# Designing a minibinder for a Leptolinea RNase H domain

The starting design is a 92-residue minibinder that lays two helices against its target, an RNase H type-1 domain-containing protein from Leptolinea. Every structure and outcome here is a computed prediction, with nothing measured in a laboratory.

Target sequence: MYTLQFDGLFRRIHTETSEFSGIMCYGWLIFQDERMVAQGHGGYAHWKLATSNGAEYLALIAGLEALMELKAFNELVIIQGDAKSIIEQMQNQSLTHSPRIEQFHRQARKLCRNFKNVQWNWTPRRDNHPADRLTRQALKQIRSSEPVYFAPNGDQMVPPESRKGLRPILCLSTFDPNAVLQ

Starting binder: MVTKEDVELHKKIEDAFDEAAQKVNDAFDDVHEALVILLEKLGGKNSKALRKLIKAHEKAHDAFLESSSKVYEALLALLEEMEKEVKEQEKQ

The predicted pose of the binder on its target:
């Protein structure tokens, strides 16, 4: 059984490349049963359309891509987040309101098709604290650095079409080597 | 004297506040995207007024995010105090 916790964080910044700029930070953790086997955090800049809901979806997408790296295809995958609208949209209980969020939603849907058994759990914000902490760490690192640092694991989260106009700033992940070798 | 029922009521208040804050944030996101789409549709003939409106809207959203964060932190701090009191009462 795998559990993915994710969270997004949005903040506006001024950049040289966009009049309407912001940072969408993300954080995710993956547990195998009760043992943490992977975590990651990072952020994207968007030259005009960074949003809170975009940050949540980027965190979800990054977590789903990490679950693929762990080869969690045939096990129960529990996905937890504190953004009720995102959880409801992924459960087909509400519609997205924007073309950009719809693109992220479709990408998350495509990734979920790789997993045999997915359950969606909304959690109170107070119970999503480890993922929230990672988003704040990402924001702190991005604000303290220029140029942006990339992790050696590369950017597993950037299919070009679904993230057009996004500029990755930070991408860090850590996997338990034993969990990856499964 | 703080009771377990008071702790549960506080958690309901936190959840209600966070849900309301999420809905307000969704509305800000929706309006922001609509304004940016309108700016793109008008092209290079964008008025100073539309850009000023977008900036004012962004400032309002940032203020909301800051205020809601402070409220949430205060709610968490109070919950921690209430839970500590209940645990101390159970030891007595």
């Amino acid at each position: 059984m795998y559990t993915l916790q994710f969270d997004g964080l949005f903040r506006r910044i001024h950049t040289e490349t966009s009049e309407f700029s912001g940072i969408m930070c993300y954080g995710w953790l993956i547990f195998q049963d009760e043992r943490m086997v992977a975590q990651g955090h990072g952020g994207y800049a968007h030259w005009k359309l960074a949003t809170s809901n975009g940050a949540e979806y980027l965190a979800l997408i990054a977590g789903l891509e990490a679950l693929m790296e762990l080869k969690a295809f045939n096990e129960l995958v529990i996905i937890q987040g504190d953004a009720k609208s995102i959880i409801e949209q992924m459960q087909n209980q509400s519609l997205t309101h924007s073309p950009r969020i719809e693109q992220f939603h479709r990408q998350a849907r495509k990734l979920c098709r790789n997993f045999k058994n997915v359950q969606w759990n909304w959690t109170p914000r107070r119970d999503n604290h480890p993922a929230d902490r990672l988003t704040r760490q990402a924001l702190k690192q991005i604000r303290s650095s220029e140029p942006v640092y990339f992790a050696p694991n590369g950017d597993q989260m950037v299919p070009p079409e679904s993230r057009k106009g996004l500029r990755p700033i930070l991408c860090l992940s850590t996997f338990d080597p034993n969990a990856v070798l499964q | 004297m703080v009771t377990k029922e008071d702790v549960e009521l506080h958690k309901k208040i936190e959840d209600a506040f966070d849900e309301a804050a999420q809905k307000v944030n969704d509305a800000f996101d929706d309006v922001h995207e609509a304004l940016v789409i309108l700016l793109e549709k008008l092209g290079g003939k964008n008025s100073k007024a539309l850009r000023k409106l977008i900036k004012a809207h962004e400032k309002a959203h940032d203020a909301f995010l800051e205020s809601s964060s402070k409220v949430y932190e205060a709610l968490l701090a109070l919950l921690e105090e209430m839970e500590k009191e209940v645990k101390e009462q159970e030891k007595q």

Binder helix 1 runs from the target's Arg125 and Arg126, past Ser52 and Asn53, to Lys48 and Phe20. Helix 2 runs back past the target's Glu19, Arg12 and Phe10.

## Mutant 1

Problem: Binder Glu33 hydrogen-bonds to target Ser98, Val36 touches target Lys48, and Asp62 pairs with target Arg12. Will E33N, V36Q and D62R let the binder engage more strongly?

Solution: No, predicted binding is far weaker, with no reliable placement. Repulsion from target Arg12 may contribute, though the mutations are not separated.

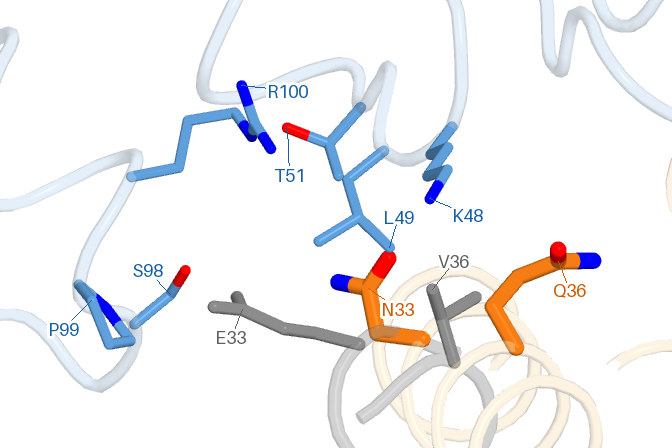
E33N and V36Q near target Lys48 and Ser98, with old side chains gray, new ones orange and target residues blue. In every panel, a dashed line is a polar contact in that particular model; the discussion ignores those that don't recur across predictions.

## Mutant 2

Problem: Does E33K alone, replacing the partner of target Ser98, hold the target more firmly?

Solution: No, much less firmly in the prediction, and the binding arrangement is uncertain. Nearby target Arg100 may repel the lysine.

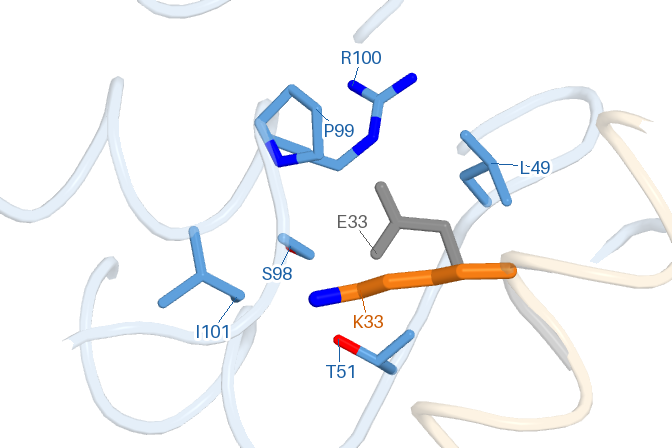
E33K overlaid on the earlier pose, near target Ser98 and Arg100.

## Mutant 3

Problem: Binder Glu58 forms a salt bridge with target Arg12. Does E58Q improve the fit?

Solution: No, modelled binding is essentially unchanged. Glutamine still rests against target Arg12 and hydrogen-bonds to the backbone of target Glu19, perhaps offsetting the lost bridge.

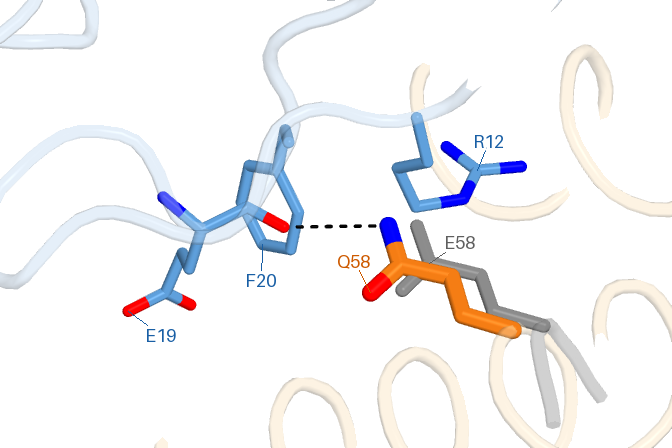
E58Q beside target Arg12, Glu19 and Phe20.

## Mutant 4

Problem: Binder Tyr72 lies against target Arg125 and hydrogen-bonds to the backbone of target Arg126. How would Y72N shift binding?

Solution: It is predicted to weaken. Asparagine keeps the Arg125 contact but loses the hydrogen bond, probably because it is too short. The starting design remains the current lead.

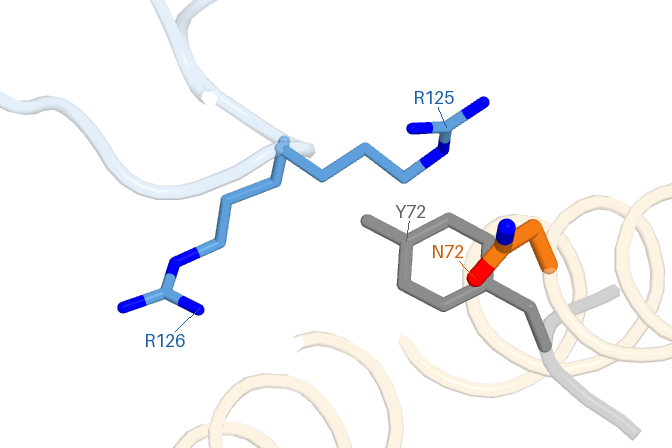
Y72N beside target Arg125 and Arg126.

## Mutant 5

Problem: Binder Val24 has no stable contact, Asp29 meets target Thr51 and Ser52, and Glu58 pairs with target Arg12. Is the V24T, D29E, E58M mutant predicted to bind better?

Solution: Yes, it is predicted better and becomes the current lead. Binder Glu29 hydrogen-bonds to the backbones and side chains of target Ser52 and Asn53, Met58 nestles against target Arg12 and Phe20, and Lys55 pairs with target Glu19. The threonine stays unengaged. Longer reach and nonpolar packing may both help, but neither is isolated.

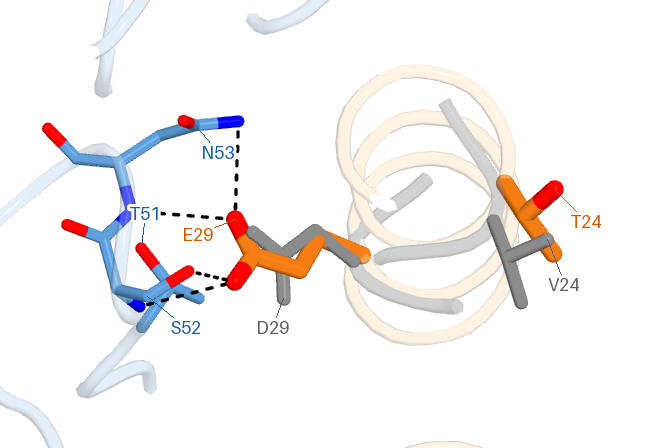
D29E and V24T, with target Thr51, Ser52 and Asn53.

## Mutant 6

Problem: Binder Lys11 touches target Arg126, Asp26 bonds to target Asn53 and Ser85, and Glu29 to target Ser52 and Asn53. Will K11R, D26N and E29D strengthen engagement?

Solution: No, expected binding is about as strong. The new arginine sits near positive Arg126, and bonds to Ser85 and from position 29 to Asn53's side chain disappear. Aspartate keeps the backbone bonds, which may suffice.

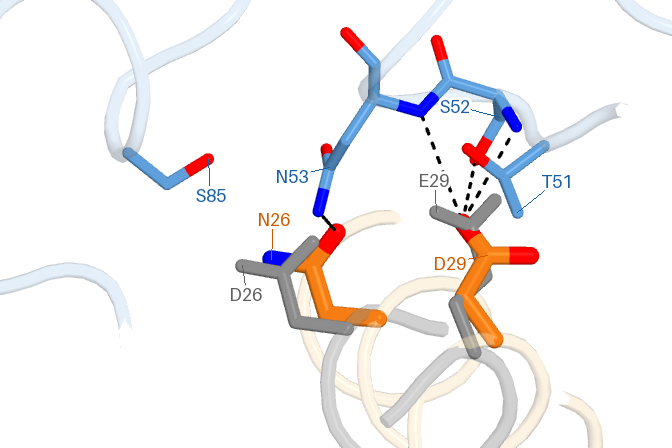
E29D and D26N near target Ser52, Asn53 and Ser85.

## Mutant 7

Problem: Binder Val36 now touches target Phe20 and Leu49, while binder Leu65 has no lasting contact. Do V36L and L65I give a firmer hold?

Solution: Yes, the predicted hold is firmer, making this the current lead. Binder Leu36 contacts target Phe20 and Lys48, while the isoleucine finds no regular partner. Leucine may fill the space better, although either mutation could be responsible.

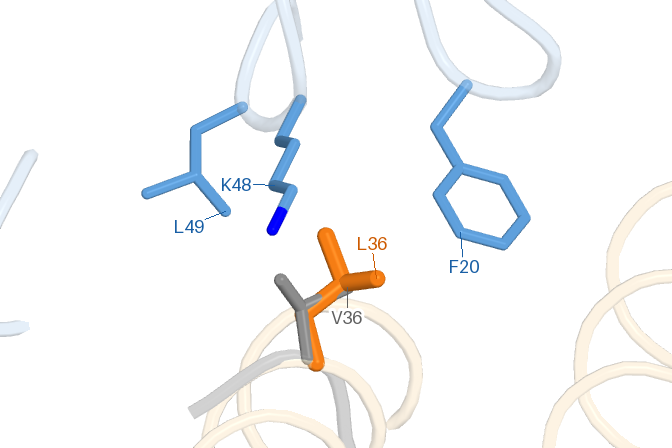
V36L among target Phe20, Lys48 and Leu49.

## Mutant 8

Problem: Binder Asn25, Asp26 and Tyr72 hydrogen-bond to target Ser52, Asn53 and Arg126, respectively. Do N25S, D26E and Y72E improve complementarity?

Solution: No, computed binding worsens. Binder Glu26 switches to target Ser85 and Glu72 pairs with target Arg125, but all three original bonds vanish, as do binder Glu29's bonds to Asn53. The losses seem to outweigh the gains.

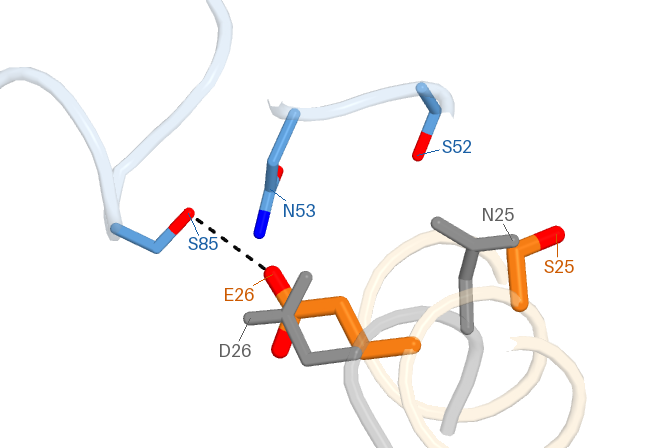
D26E and N25S near target Ser52, Asn53 and Ser85.

## Mutant 9

Problem: Binder Glu14 pairs with target Arg126, and binder Lys55 with target Glu19. How would binding respond to E14H and K55W?

Solution: It is expected to weaken. The new histidine touches target Arg126 and the tryptophan touches target His14, apparently poor compensation for the lost salt bridges.

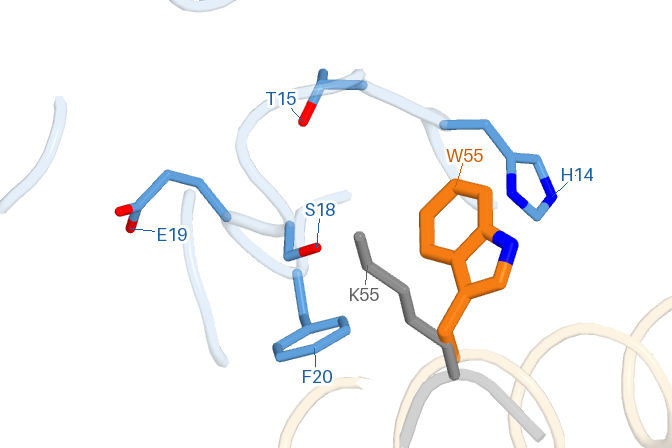
K55W near target His14 and Glu19.

## Mutant 10

Problem: Binder Asp26 bonds to target Asn53, Met58 touches target Arg12 and Phe20, and Tyr72 meets target Arg125 and Arg126. Do D26Q, M58Q and Y72R make a better binder?

Solution: No, it is predicted worse. The Asn53 bond survives, but binder Gln58 loses Phe20, and Arg72 gives up the backbone bond and approaches target Arg125 and Arg136. Charge repulsion plausibly contributes.

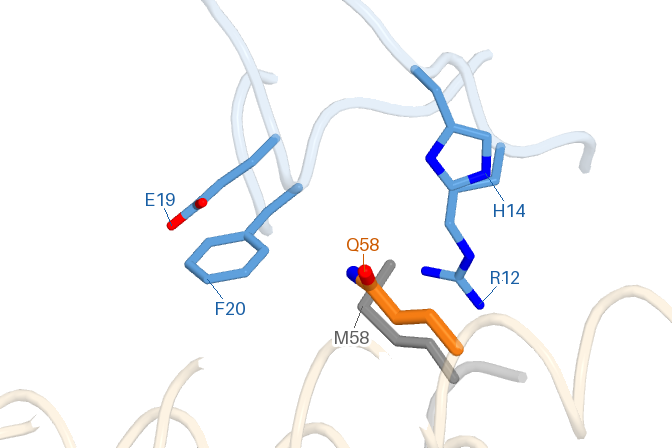
M58Q near target Arg12 and Phe20.

## Mutant 11

Problem: Binder Asn25 bonds to target Ser52, and Arg51 pairs with target Glu19. Will N25F and R51Q engage the target more strongly?

Solution: No, predicted engagement drops sharply, leaving no trustworthy arrangement to inspect. A bulky ring at a polar site and a removed charge are both possible causes.

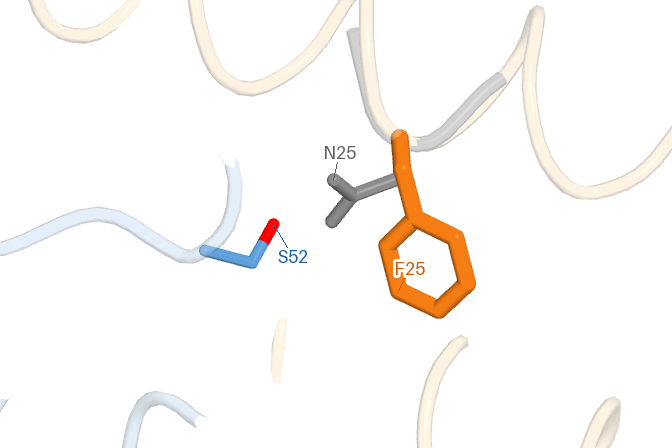
N25F overlaid on the earlier pose, beside target Ser52.

## Mutant 12

Problem: Binder Glu19 pairs with target Lys84, Glu29 bonds to target Ser52 and Asn53, and Tyr72 to target Arg126. Do E19D, E29L and Y72F tighten the hold?

Solution: No, the modelled hold is far looser and the placement unreliable. Neither leucine nor phenylalanine can make its predecessor's side-chain hydrogen bonds, which may be part of the cause.

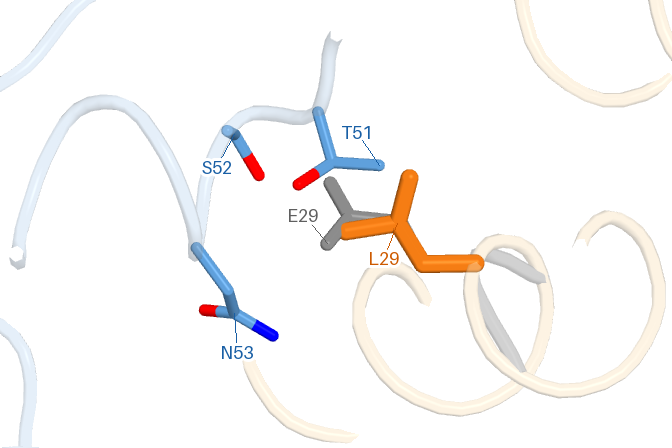
E29L overlaid on the earlier pose, near target Ser52 and Asn53.

## Mutant 13

Problem: Binder Asp18, Arg51 and Asp62 form salt bridges with target Arg125, Glu19 and Arg12, respectively. Do D18I, R51P and D62E improve the interface?

Solution: No, predicted binding worsens greatly, and no dependable complex emerges. Proline may disrupt helix 2, compounding the loss of charges.

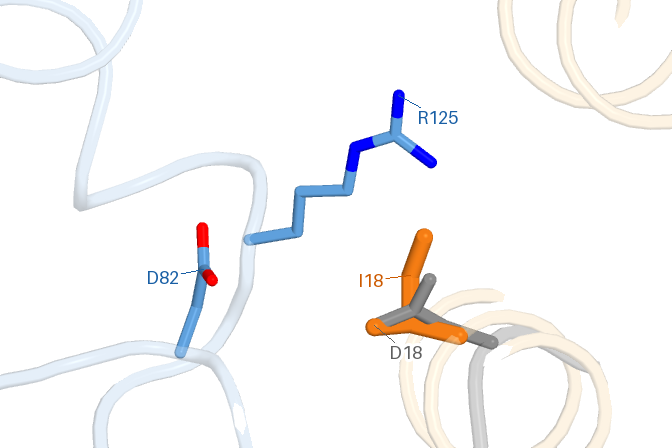
D18I overlaid on the earlier pose, near target Asp82 and Arg125.

## Mutant 14

Problem: Binder Glu29 bonds to target Ser52 and Asn53, His32 grazes target Arg12 and Lys48, and Asp62 pairs with that arginine. How would E29Q, H32W and D62E affect binding?

Solution: The prediction is weaker binding. Tryptophan contacts target Arg12, Phe20 and Lys48, but binder Gln29 only touches target Thr51, and Glu62 trades its bridge for a bond to target His14. The lost polar contacts probably outweigh the added packing.

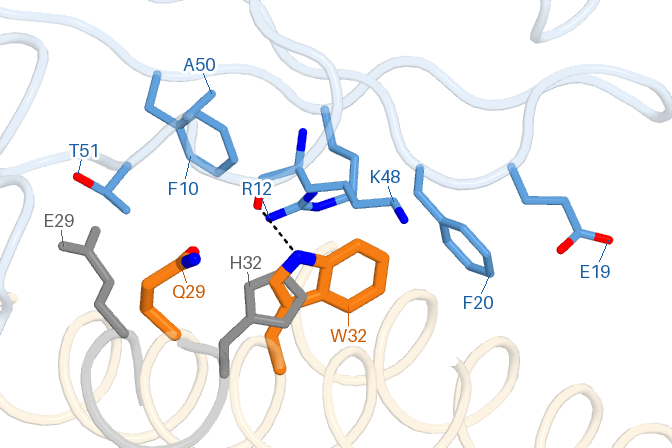
E29Q and H32W near target Arg12, Phe20, Lys48 and Thr51.

## Mutant 15

Problem: Binder Gln22 hydrogen-bonds to the target backbone at Asp82 and Lys84. Is Q22E predicted to bind better?

Solution: No, it is predicted far worse. Glutamate bonds to target Lys84 and Ser85 but loses Asp82. Unlike glutamine, it cannot donate a hydrogen bond to a backbone carbonyl, and its charge near Asp82 is probably unfavorable.

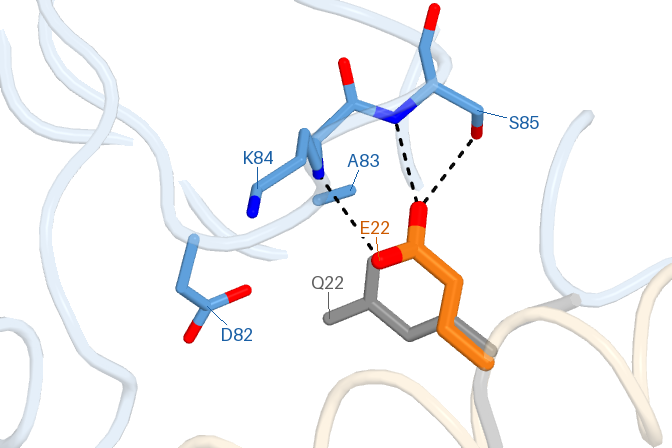
Q22E beside target Asp82, Lys84 and Ser85.

## Mutant 16

Problem: Binder Ser69 has no consistent target contact. Will S69E strengthen engagement?

Solution: Yes, computed binding is stronger, and this becomes the current lead. Glutamate bridges target Arg125 and Arg136, and binder Ile65 now touches target Phe10. The charge pairing likely outweighs hydrogen bonds lost at target Ser52.

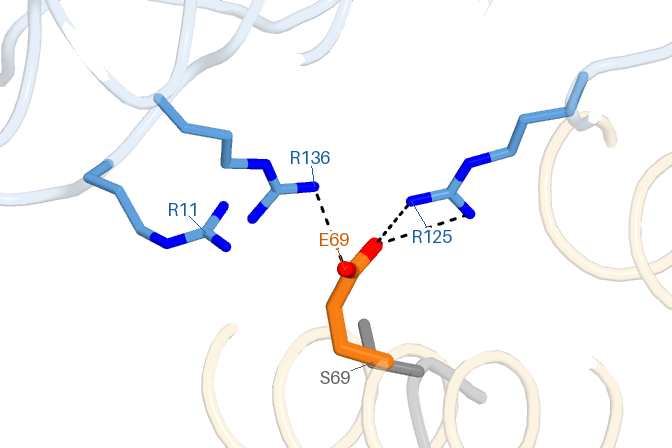
S69E near target Arg11, Arg125 and Arg136.

## Mutant 17

Problem: Binder Asp18 forms a salt bridge with target Arg125. Does D18N leave the target more firmly bound?

Solution: No, about as firmly in the prediction, so the current lead stays. Asparagine touches Arg125 without the bridge, perhaps tolerated because binder Glu69 also pairs with that arginine.

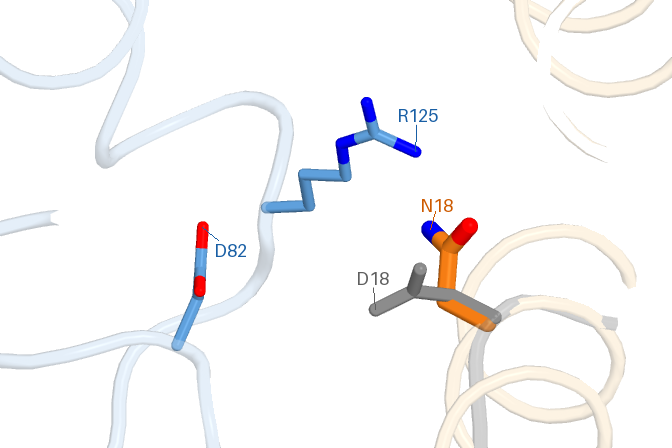
D18N near target Asp82 and Arg125.

## What this target wants

The best design is mutant 16, which carries V24T, D29E, V36L, E58M, L65I and S69E and is predicted to bind far better than the start.

Final binder: MVTKEDVELHKKIEDAFDEAAQKTNDAFEDVHEALLILLEKLGGKNSKALRKLIKAHMKAHDAFIESSEKVYEALLALLEEMEKEVKEQEKQ

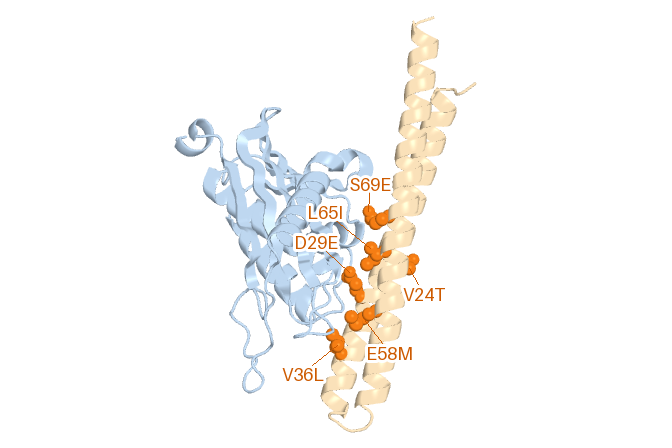
The final complex, with the target pale blue, the binder pale orange and mutated side chains as orange spheres.

The predictions favor acidic side chains facing the target's arginines: binder Glu69 at Arg125 and Arg136, Glu33 at Arg100, Glu14 and Asp15 at Arg126, and Asp62 at Arg12. Single mutations support only the first two, and the charges at binder positions 18 and 58 appear dispensable. Target Glu19 is met by the binder's basic Arg51 and Lys55.

They also favor well-matched hydrogen bonding, with a neutral glutamine at binder position 22, an acid at 29 and tyrosine at 72, all reaching the target backbone. Around target Phe20, the favored design places nonpolar Leu36, Leu39, Ile54 and Met58.

The clearest things to avoid in the binder are lysine at 33, glutamate at 22 and shortening Tyr72 to asparagine. Combined mutations argue more tentatively against arginine at 62 or 72, nonpolar residues at 25 or 29, and proline within helix 2.